Student: The target is a GCN5-related N-acetyltransferase from Bacillales.

Target sequence: MKRGDFLYKTRWATADELPIMSEYWCLMANEMADNDGTPEPDNERVYQVKELFINEYKAGHLAFRVAVDKEDRIIACAGGLIRTEYAYPLAEEPTLFGWIISVYTNKAHRKQGLAKDLIDEICLWLKENGANRARLWSSSLAKNMYEELGFQQMFDLEKKL

Starting minibinder: MSKMEEFKEKFRKVGKQKDENVVWDIVKVYREMKEELSKEESKEVLEEMEEEFKKQGKRSETLMSAMHFLVLLE

In silico complex, binder last:
């Protein structure tokens, strides 16, 4: 898909668009609950995500790439969150990786490659900022898309404490 | 009426509208406010409107949340 005036434009979300990014996070989380059976976020969880967005954005660790229509209305987003991976004792300094978060496309605009474009742009941003890996939690519906983008499943284990 | 009171009224107007674009309309008023008020005046308006929207129930939860984001940006 071409980016440009006659299809769709992509750009960075501005700081004052973070309330809109929070709404997109909620839409994504609720859709995952409906499709994949994950828990719906309660109000406390939503407040925690909002605080995360503000704090990490101010620190320069969080950015959102958005797709916009001709009227500059946001129709899709993807976020990148830089994290420090603390090194083993033998490494001189920690390494960076990035979470891909808040991937959402308005239903009317799906299957046009918007998410793929936004994720590619976020991955470039993560790399430019020193991250050597990108990680995510995939919905069941998005798994094939991520594999086409070069994401590989990794061994991951969880114990609830 | 002071400029601060004018912007409080603009935020109240958005708060009374149908929900479809309410968060976007809040952002538009904020952008206008930042062109006309100092940082300190803007923060005072935002804090007051956040508190006011807290009192208005479920619909205002979205409005209050948008105000909270903008307060933290200041």

Tutor: All the structures and binding effects we discuss are predicted by computation, not measured in a laboratory.

Student: What does Leu70→Gln/Leu72→Ile/Leu73→Phe do to the binder?

Tutor: It is predicted to weaken binding sharply. These helix 4 leucines normally rest against the target: Leu70 on Asp16 and Pro19, Leu72 on Ile54, and Leu73 on Ala15, Asp16 and Ile54. The mutant cannot be placed reliably, so its contacts are unknown and no single mutation can be blamed.

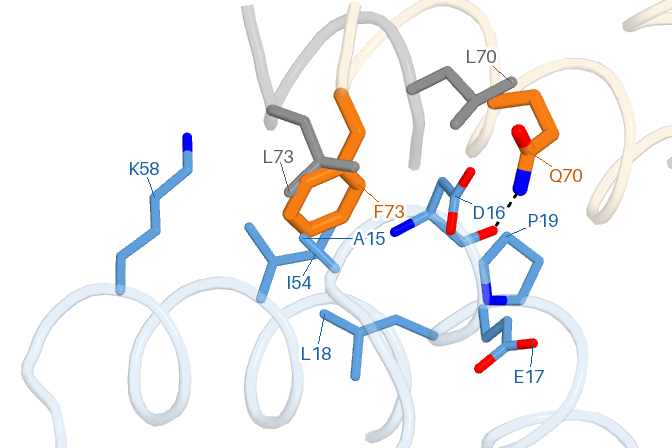
Leu73→Phe and Leu70→Gln near target Ala15, Asp16, Pro19 and Ile54, with old side chains gray, new ones orange and target residues blue. In every panel, a dashed line is a polar contact in that particular model; the description keeps to bonds found in a majority of the models.

Student: How about Val23→Ile/Glu61→Asp/Leu73→Tyr?

Tutor: Predicted affinity falls steeply, and the binding position becomes uncertain. In the parent sequence, Val23 in helix 2 meets target Pro19, Ile20 and Glu23, while Glu61 hydrogen-bonds to target Asn43. A shorter aspartate might not reach, or the larger residues might crowd their sites.

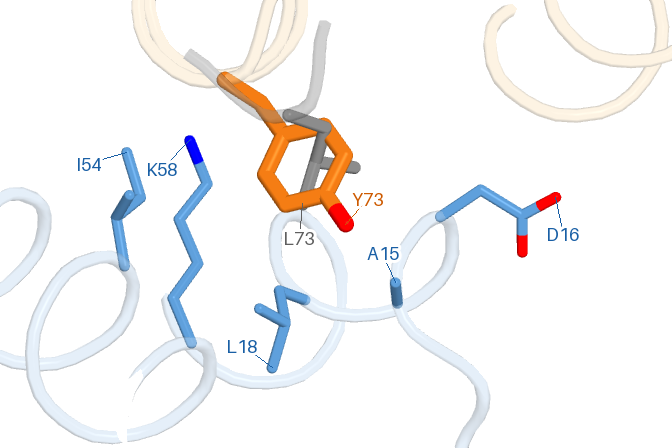
Leu73→Tyr beside target Ala15, Asp16 and Ile54.

Student: And Asn21→Gln/Val27→Gln/Ala66→Val?

Tutor: The modelled interface deteriorates badly, with no dependable arrangement. Asn21 and Ala66 only graze the target, at Arg73 and Pro19 respectively, but Val27 sits against its Asp16 and Ile20. A polar glutamine may suit that isoleucine poorly, though its effect is not isolated.

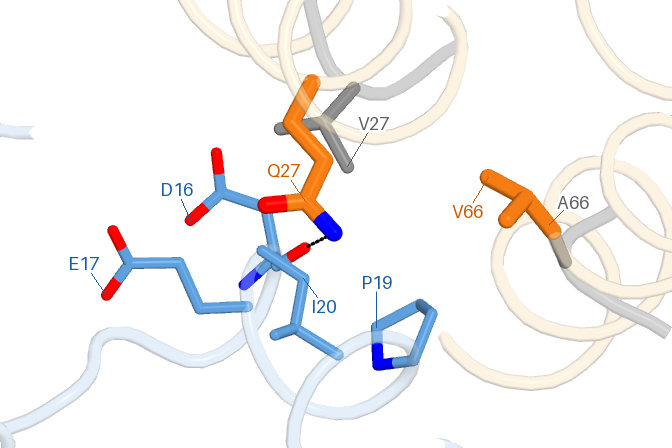
Val27→Gln and Ala66→Val near target Asp16, Pro19 and Ile20.

Student: What happens with Trp24→Tyr/Val27→Asp/Ala66→Glu?

Tutor: Predicted affinity is much lower, and the complex is poorly defined. Trp24 originally covers target Glu17 and Ile20. The new acids could be repelled by the acidic stretch around target Asp16, or be costly to bury beside Pro19 and Ile20.

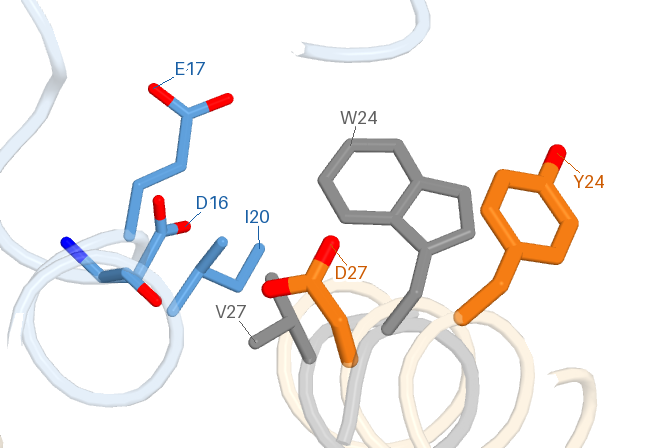
Trp24→Tyr and Val27→Asp, laid onto the parent's pose, near target Asp16, Glu17 and Ile20.

Student: What about Leu73→Gln alone?

Tutor: It is predicted to weaken binding. No trustworthy pose emerges, but leucine's nonpolar contact with target Ala15 and Ile54 plausibly helps hold this parent in place, and an amide would replace it poorly.

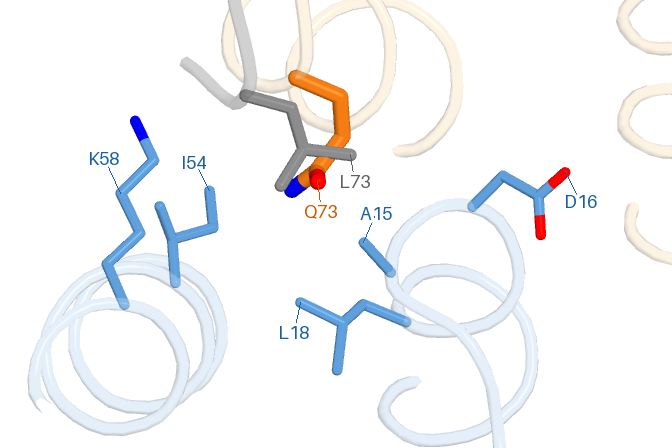
Leu73→Gln near target Ala15, Asp16 and Ile54.

Student: How does Val27→Tyr/Glu61→Tyr/Leu73→Phe fare?

Tutor: The modelled interface deteriorates severely. Rings replace the valine beside target Ile20, the glutamate bonded to target Asn43, and the leucine beside target Ala15. Crowding is possible, but the mutant's placement is too uncertain to show it.

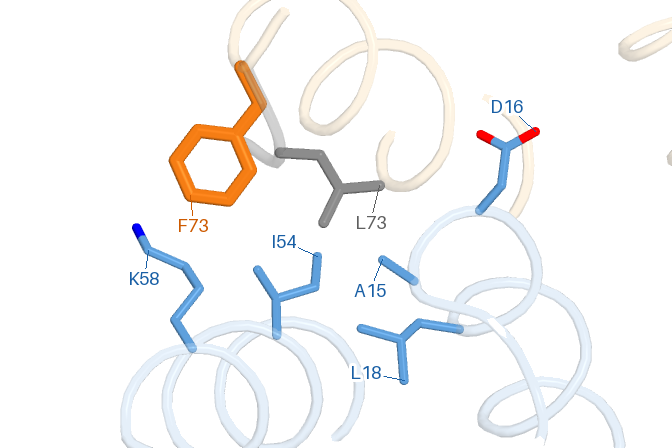
Leu73→Phe next to target Ala15, Asp16 and Ile54.

Student: And Asn21→Asp/Val23→Gln/Leu72→Asp?

Tutor: Predicted affinity falls, again without a reliable pose. Polar groups replace the side chains touching target Pro19, Ile20 and Ile54, which may outweigh any attraction between Asp21 and target Arg73. The starting design remains the parent sequence.

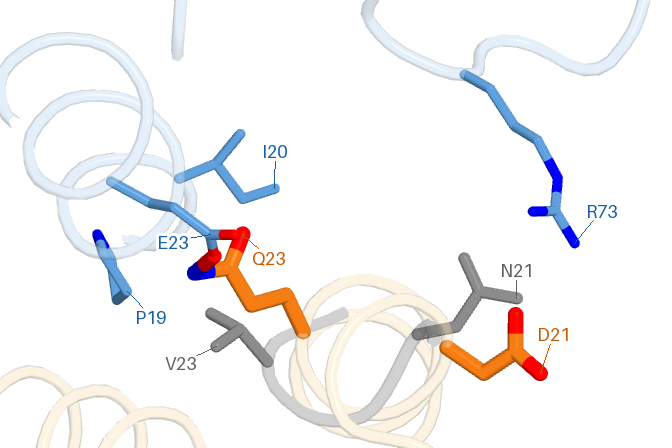
Val23→Gln and Asn21→Asp near target Pro19, Ile20, Glu23 and Arg73.

Student: What does Leu72→Ala do?

Tutor: It is predicted to strengthen binding, and is carried forward. Like leucine, alanine touches target Ile54 and makes a backbone hydrogen bond to target Lys58, while binder Leu73 loses its contact with Ile54. A large side chain seems unnecessary at position 72, but these contacts do not explain the gain.

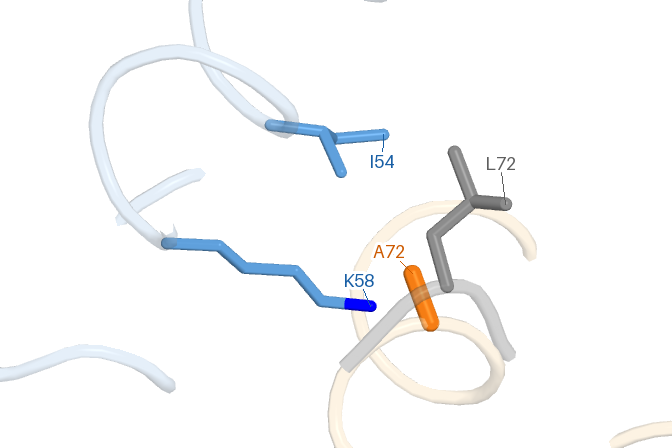
Leu72→Ala beside target Ile54 and Lys58.

Student: What about Val27→Leu/Met67→Tyr/Phe69→Arg?

Tutor: The modelled interface improves, making this the parent sequence. Leu27 keeps valine's contacts with target Asp16 and Ile20. Where Met67 had no stable partner, Tyr67 lies against target Asp16 and Pro19 and hydrogen-bonds to the Asp16 backbone. Arg69 gives up phenylalanine's broad contact around target Leu18, Pro19, Ser22 and Lys50, but keeps Ile54 and forms a salt bridge with Glu51.

The binder also shifts. Its Thr62 reaches target Lys50 and its Leu63 reaches target Pro19 and Glu23, while its Ser65 and His68 lose hydrogen bonds. The credit belongs to the whole combination.

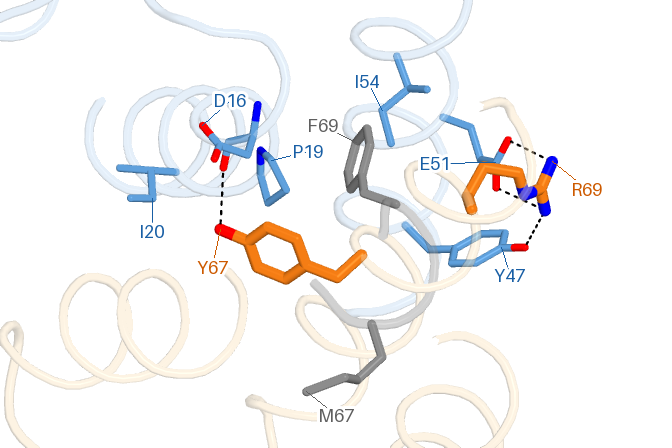
Phe69→Arg and Met67→Tyr, with the old binder laid onto the new pose, near target Asp16, Pro19, Glu51 and Ile54.

Student: How does Arg59→Pro turn out?

Tutor: Predicted affinity drops sharply, and the binder has no well-defined position. Arg59 in helix 4 only brushes target Cys26, Asn43 and Val46, so the contacts explain little. Proline could disturb the helix, but losing arginine itself may matter too.

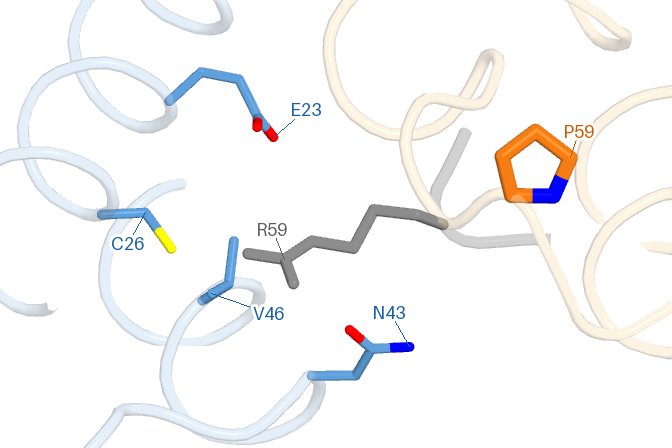
Arg59→Pro, laid onto the parent's pose, near target Cys26, Asn43 and Val46.

Student: And Trp24→Tyr/Leu27→Trp/Arg31→Asn?

Tutor: This is predicted to weaken binding greatly, leaving the pose unresolved. In the parent, Trp24 now meets target Ile20, Arg73 and Ile74, and Arg31 forms salt bridges with target Asp16 and Glu17. Neutral asparagine cannot replace that charge pairing, and tryptophan may overfill Leu27's site.

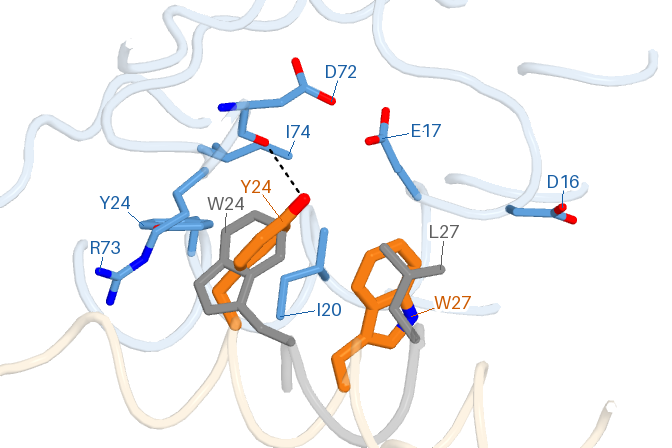
Trp24→Tyr and Leu27→Trp near target Asp16, Ile20, Arg73 and Ile74.

Student: What about Arg59→His?

Tutor: Predicted affinity is far lower, with no credible placement. Since histidine fares poorly as well, proline's backbone effect is not a sufficient explanation. Arginine's reach or charge probably matters more than its light contacts suggest.

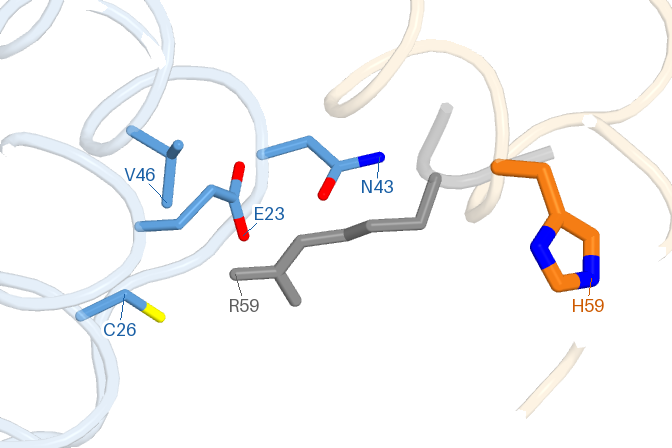
Arg59→His, laid onto the parent's pose, near target Cys26, Asn43 and Val46.

Student: What does Trp24→Asn do?

Tutor: Predicted affinity rises, and the mutation stays. Asparagine gives up target Ile20 but still touches Arg73 and Ile74, adding a hydrogen bond to the Ile74 backbone. A small amide seems to suit this target loop. Binder Glu20 also gains contacts with target Tyr104 and Asn106, including a hydrogen bond to the tyrosine, though binder Tyr67 packs less against target Asp16.

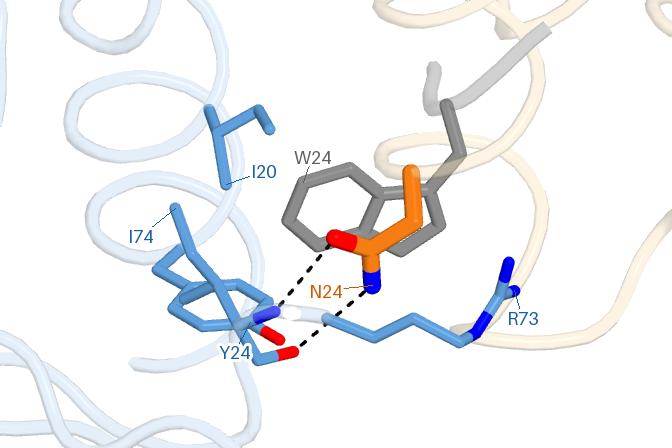
Trp24→Asn near target Ile20, Arg73 and Ile74.

Student: How about Val23→Gly/Lys58→Leu/Leu63→Phe?

Tutor: The modelled interface improves, so this becomes the parent sequence. Phe63 covers target Pro19, Ile20 and Glu23, where leucine reached only Pro19. Gly23 largely vacates valine's place against target Ile20 and Glu23, perhaps making room for the ring. Binder position 58, in a loop, has no lasting target contact either way, and the individual contributions cannot be separated.

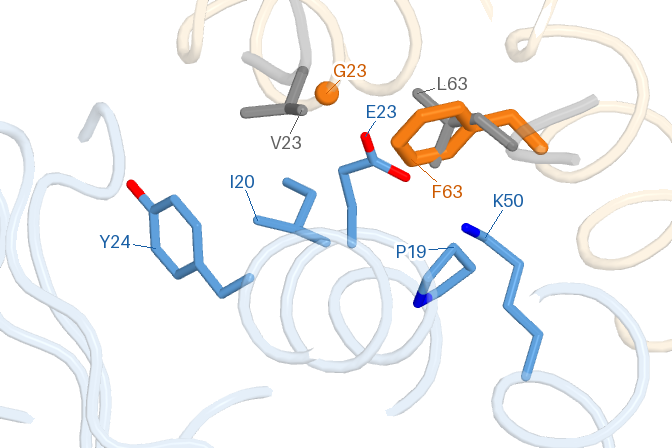
Leu63→Phe and Val23→Gly near target Pro19, Ile20 and Glu23.

Student: And Glu20→Arg/Phe63→Tyr/Ala66→Ile?

Tutor: Predicted affinity falls a long way. In a binder loop, Arg20 trades glutamate's hydrogen bonds to target Tyr104 and the Lys107 backbone for one to Asn106. Tyr63 keeps phenylalanine's partners, and Ile66 adds target Ile54 to Pro19 and Lys50. However, binder Asp25 loses its salt bridge to target Arg73, and binder Glu61 its hydrogen bond to target Asn43. Charge reversal or extra bulk may unsettle the fit.

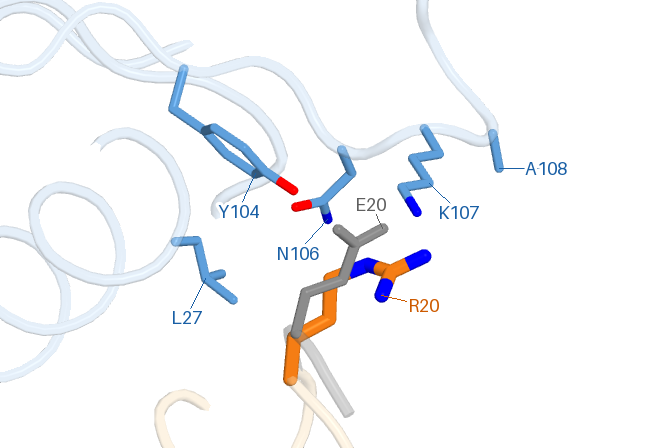
Glu20→Arg near target Tyr104, Asn106 and Lys107.

Student: What happens with Asp25→Gln/Phe63→Leu/Ala66→Trp?

Tutor: The modelled interface deteriorates markedly. Gln25 loses the salt bridge to target Arg73, and Leu63 no longer reaches target Ile20. Trp66 spreads onto target Leu18, Ser22 and Ile54, even hydrogen-bonding to Ser22, yet binder Glu61 loses its bonds to target Asn43 and Tyr47. Extra contact at one spot apparently fails to offset losses elsewhere.

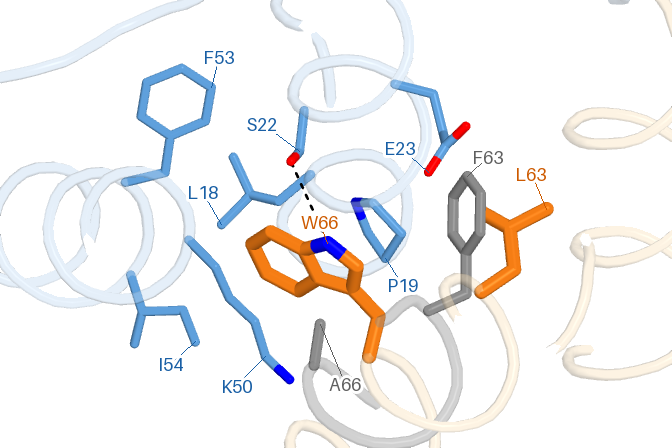
Ala66→Trp and Phe63→Leu near target Leu18, Pro19, Ser22, Lys50 and Ile54.

Student: What about Leu27→Tyr?

Tutor: On its own, it is predicted to weaken binding substantially, and no reliable pose remains. Leucine nestles against target Asp16, Glu17 and Ile20. Together with the earlier mutants, this suggests a site suited to a modest aliphatic side chain.

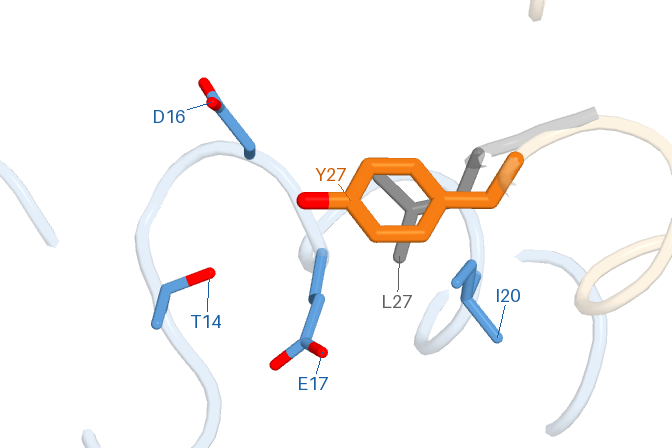
Leu27→Tyr near target Asp16, Glu17 and Ile20.

Student: And Arg69→Tyr?

Tutor: Predicted affinity is essentially unchanged, so the parent keeps arginine. Tyrosine loses the salt bridge to target Glu51 but lies against that residue, preserving the Ile54 contact and a hydrogen bond to Asn55. The charge therefore seems dispensable when packing compensates.

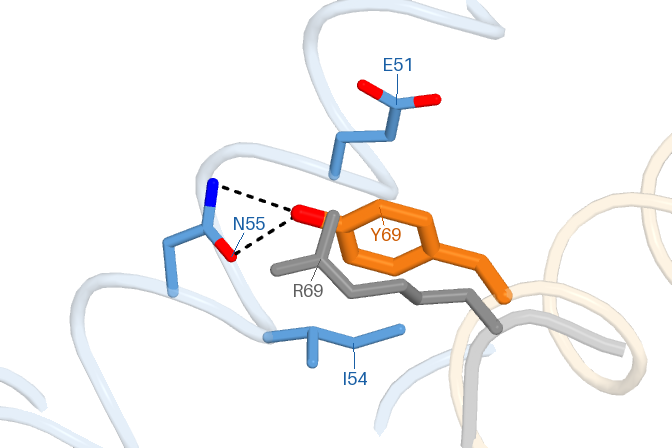
Arg69→Tyr beside target Glu51, Ile54 and Asn55.

Student: How does Asn24→Asp/Phe63→Ile/Ser65→Thr fare?

Tutor: Predicted affinity is much lower, and the pose is uncertain. Aspartate lacks the amide donor that may bond to the target's Ile74 backbone. Isoleucine removes the ring over target Pro19 and Ile20, and threonine adds a branch beside target Tyr47. Any of these could contribute.

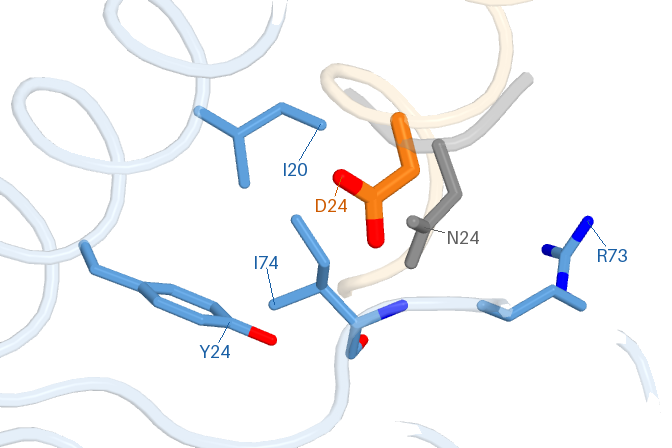
Asn24→Asp, laid onto the parent's pose, near target Ile20, Arg73 and Ile74.

Student: Which design is best overall?

Tutor: The one carrying Val23→Gly/Trp24→Asn/Val27→Leu/Lys58→Leu/Leu63→Phe/Met67→Tyr/Phe69→Arg/Leu72→Ala. Its predicted affinity is far higher than the starting design's, and its interface is modelled with confidence.

Final sequence: MSKMEEFKEKFRKVGKQKDENVGNDILKVYREMKEELSKEESKEVLEEMEEEFKKQGLRSETFMSAYHRLVALE

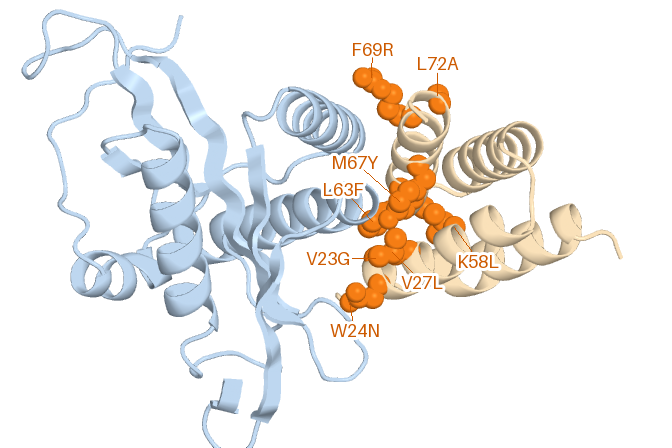
The whole final complex, with the target pale blue, the binder pale orange and side chains that differ from the start as orange spheres.

Student: So what does this target want from a binder?

Tutor: The predictions favor nonpolar cover for target Pro19 and Ile20, supplied by binder Leu27, Phe63, Tyr67 and Leu70, with little bulk at positions 23 and 66. Tyr67 also bonds to the target backbone.

Around that core, they favor matched polar partners. Binder Arg31 pairs with target Asp16 and Glu17, Asp25 with target Arg73, and Asn24 with the target's Ile74 backbone. Binder Glu20 reaches target Tyr104 and Lys107, while Arg59 and Glu61 both bond to target Asn43. Position 69 accepts arginine or tyrosine against target Glu51, Ile54 and Asn55, and alanine suffices at 72.

The predictions argue most directly against tyrosine at binder position 27, proline or histidine at 59 and, in the starting design, glutamine at 73. Less certainly, because the evidence comes from combined mutations, they disfavor polar residues at 27, rings at 73, bulk at 66, and removing the charges at 20, 25, 31 or 61.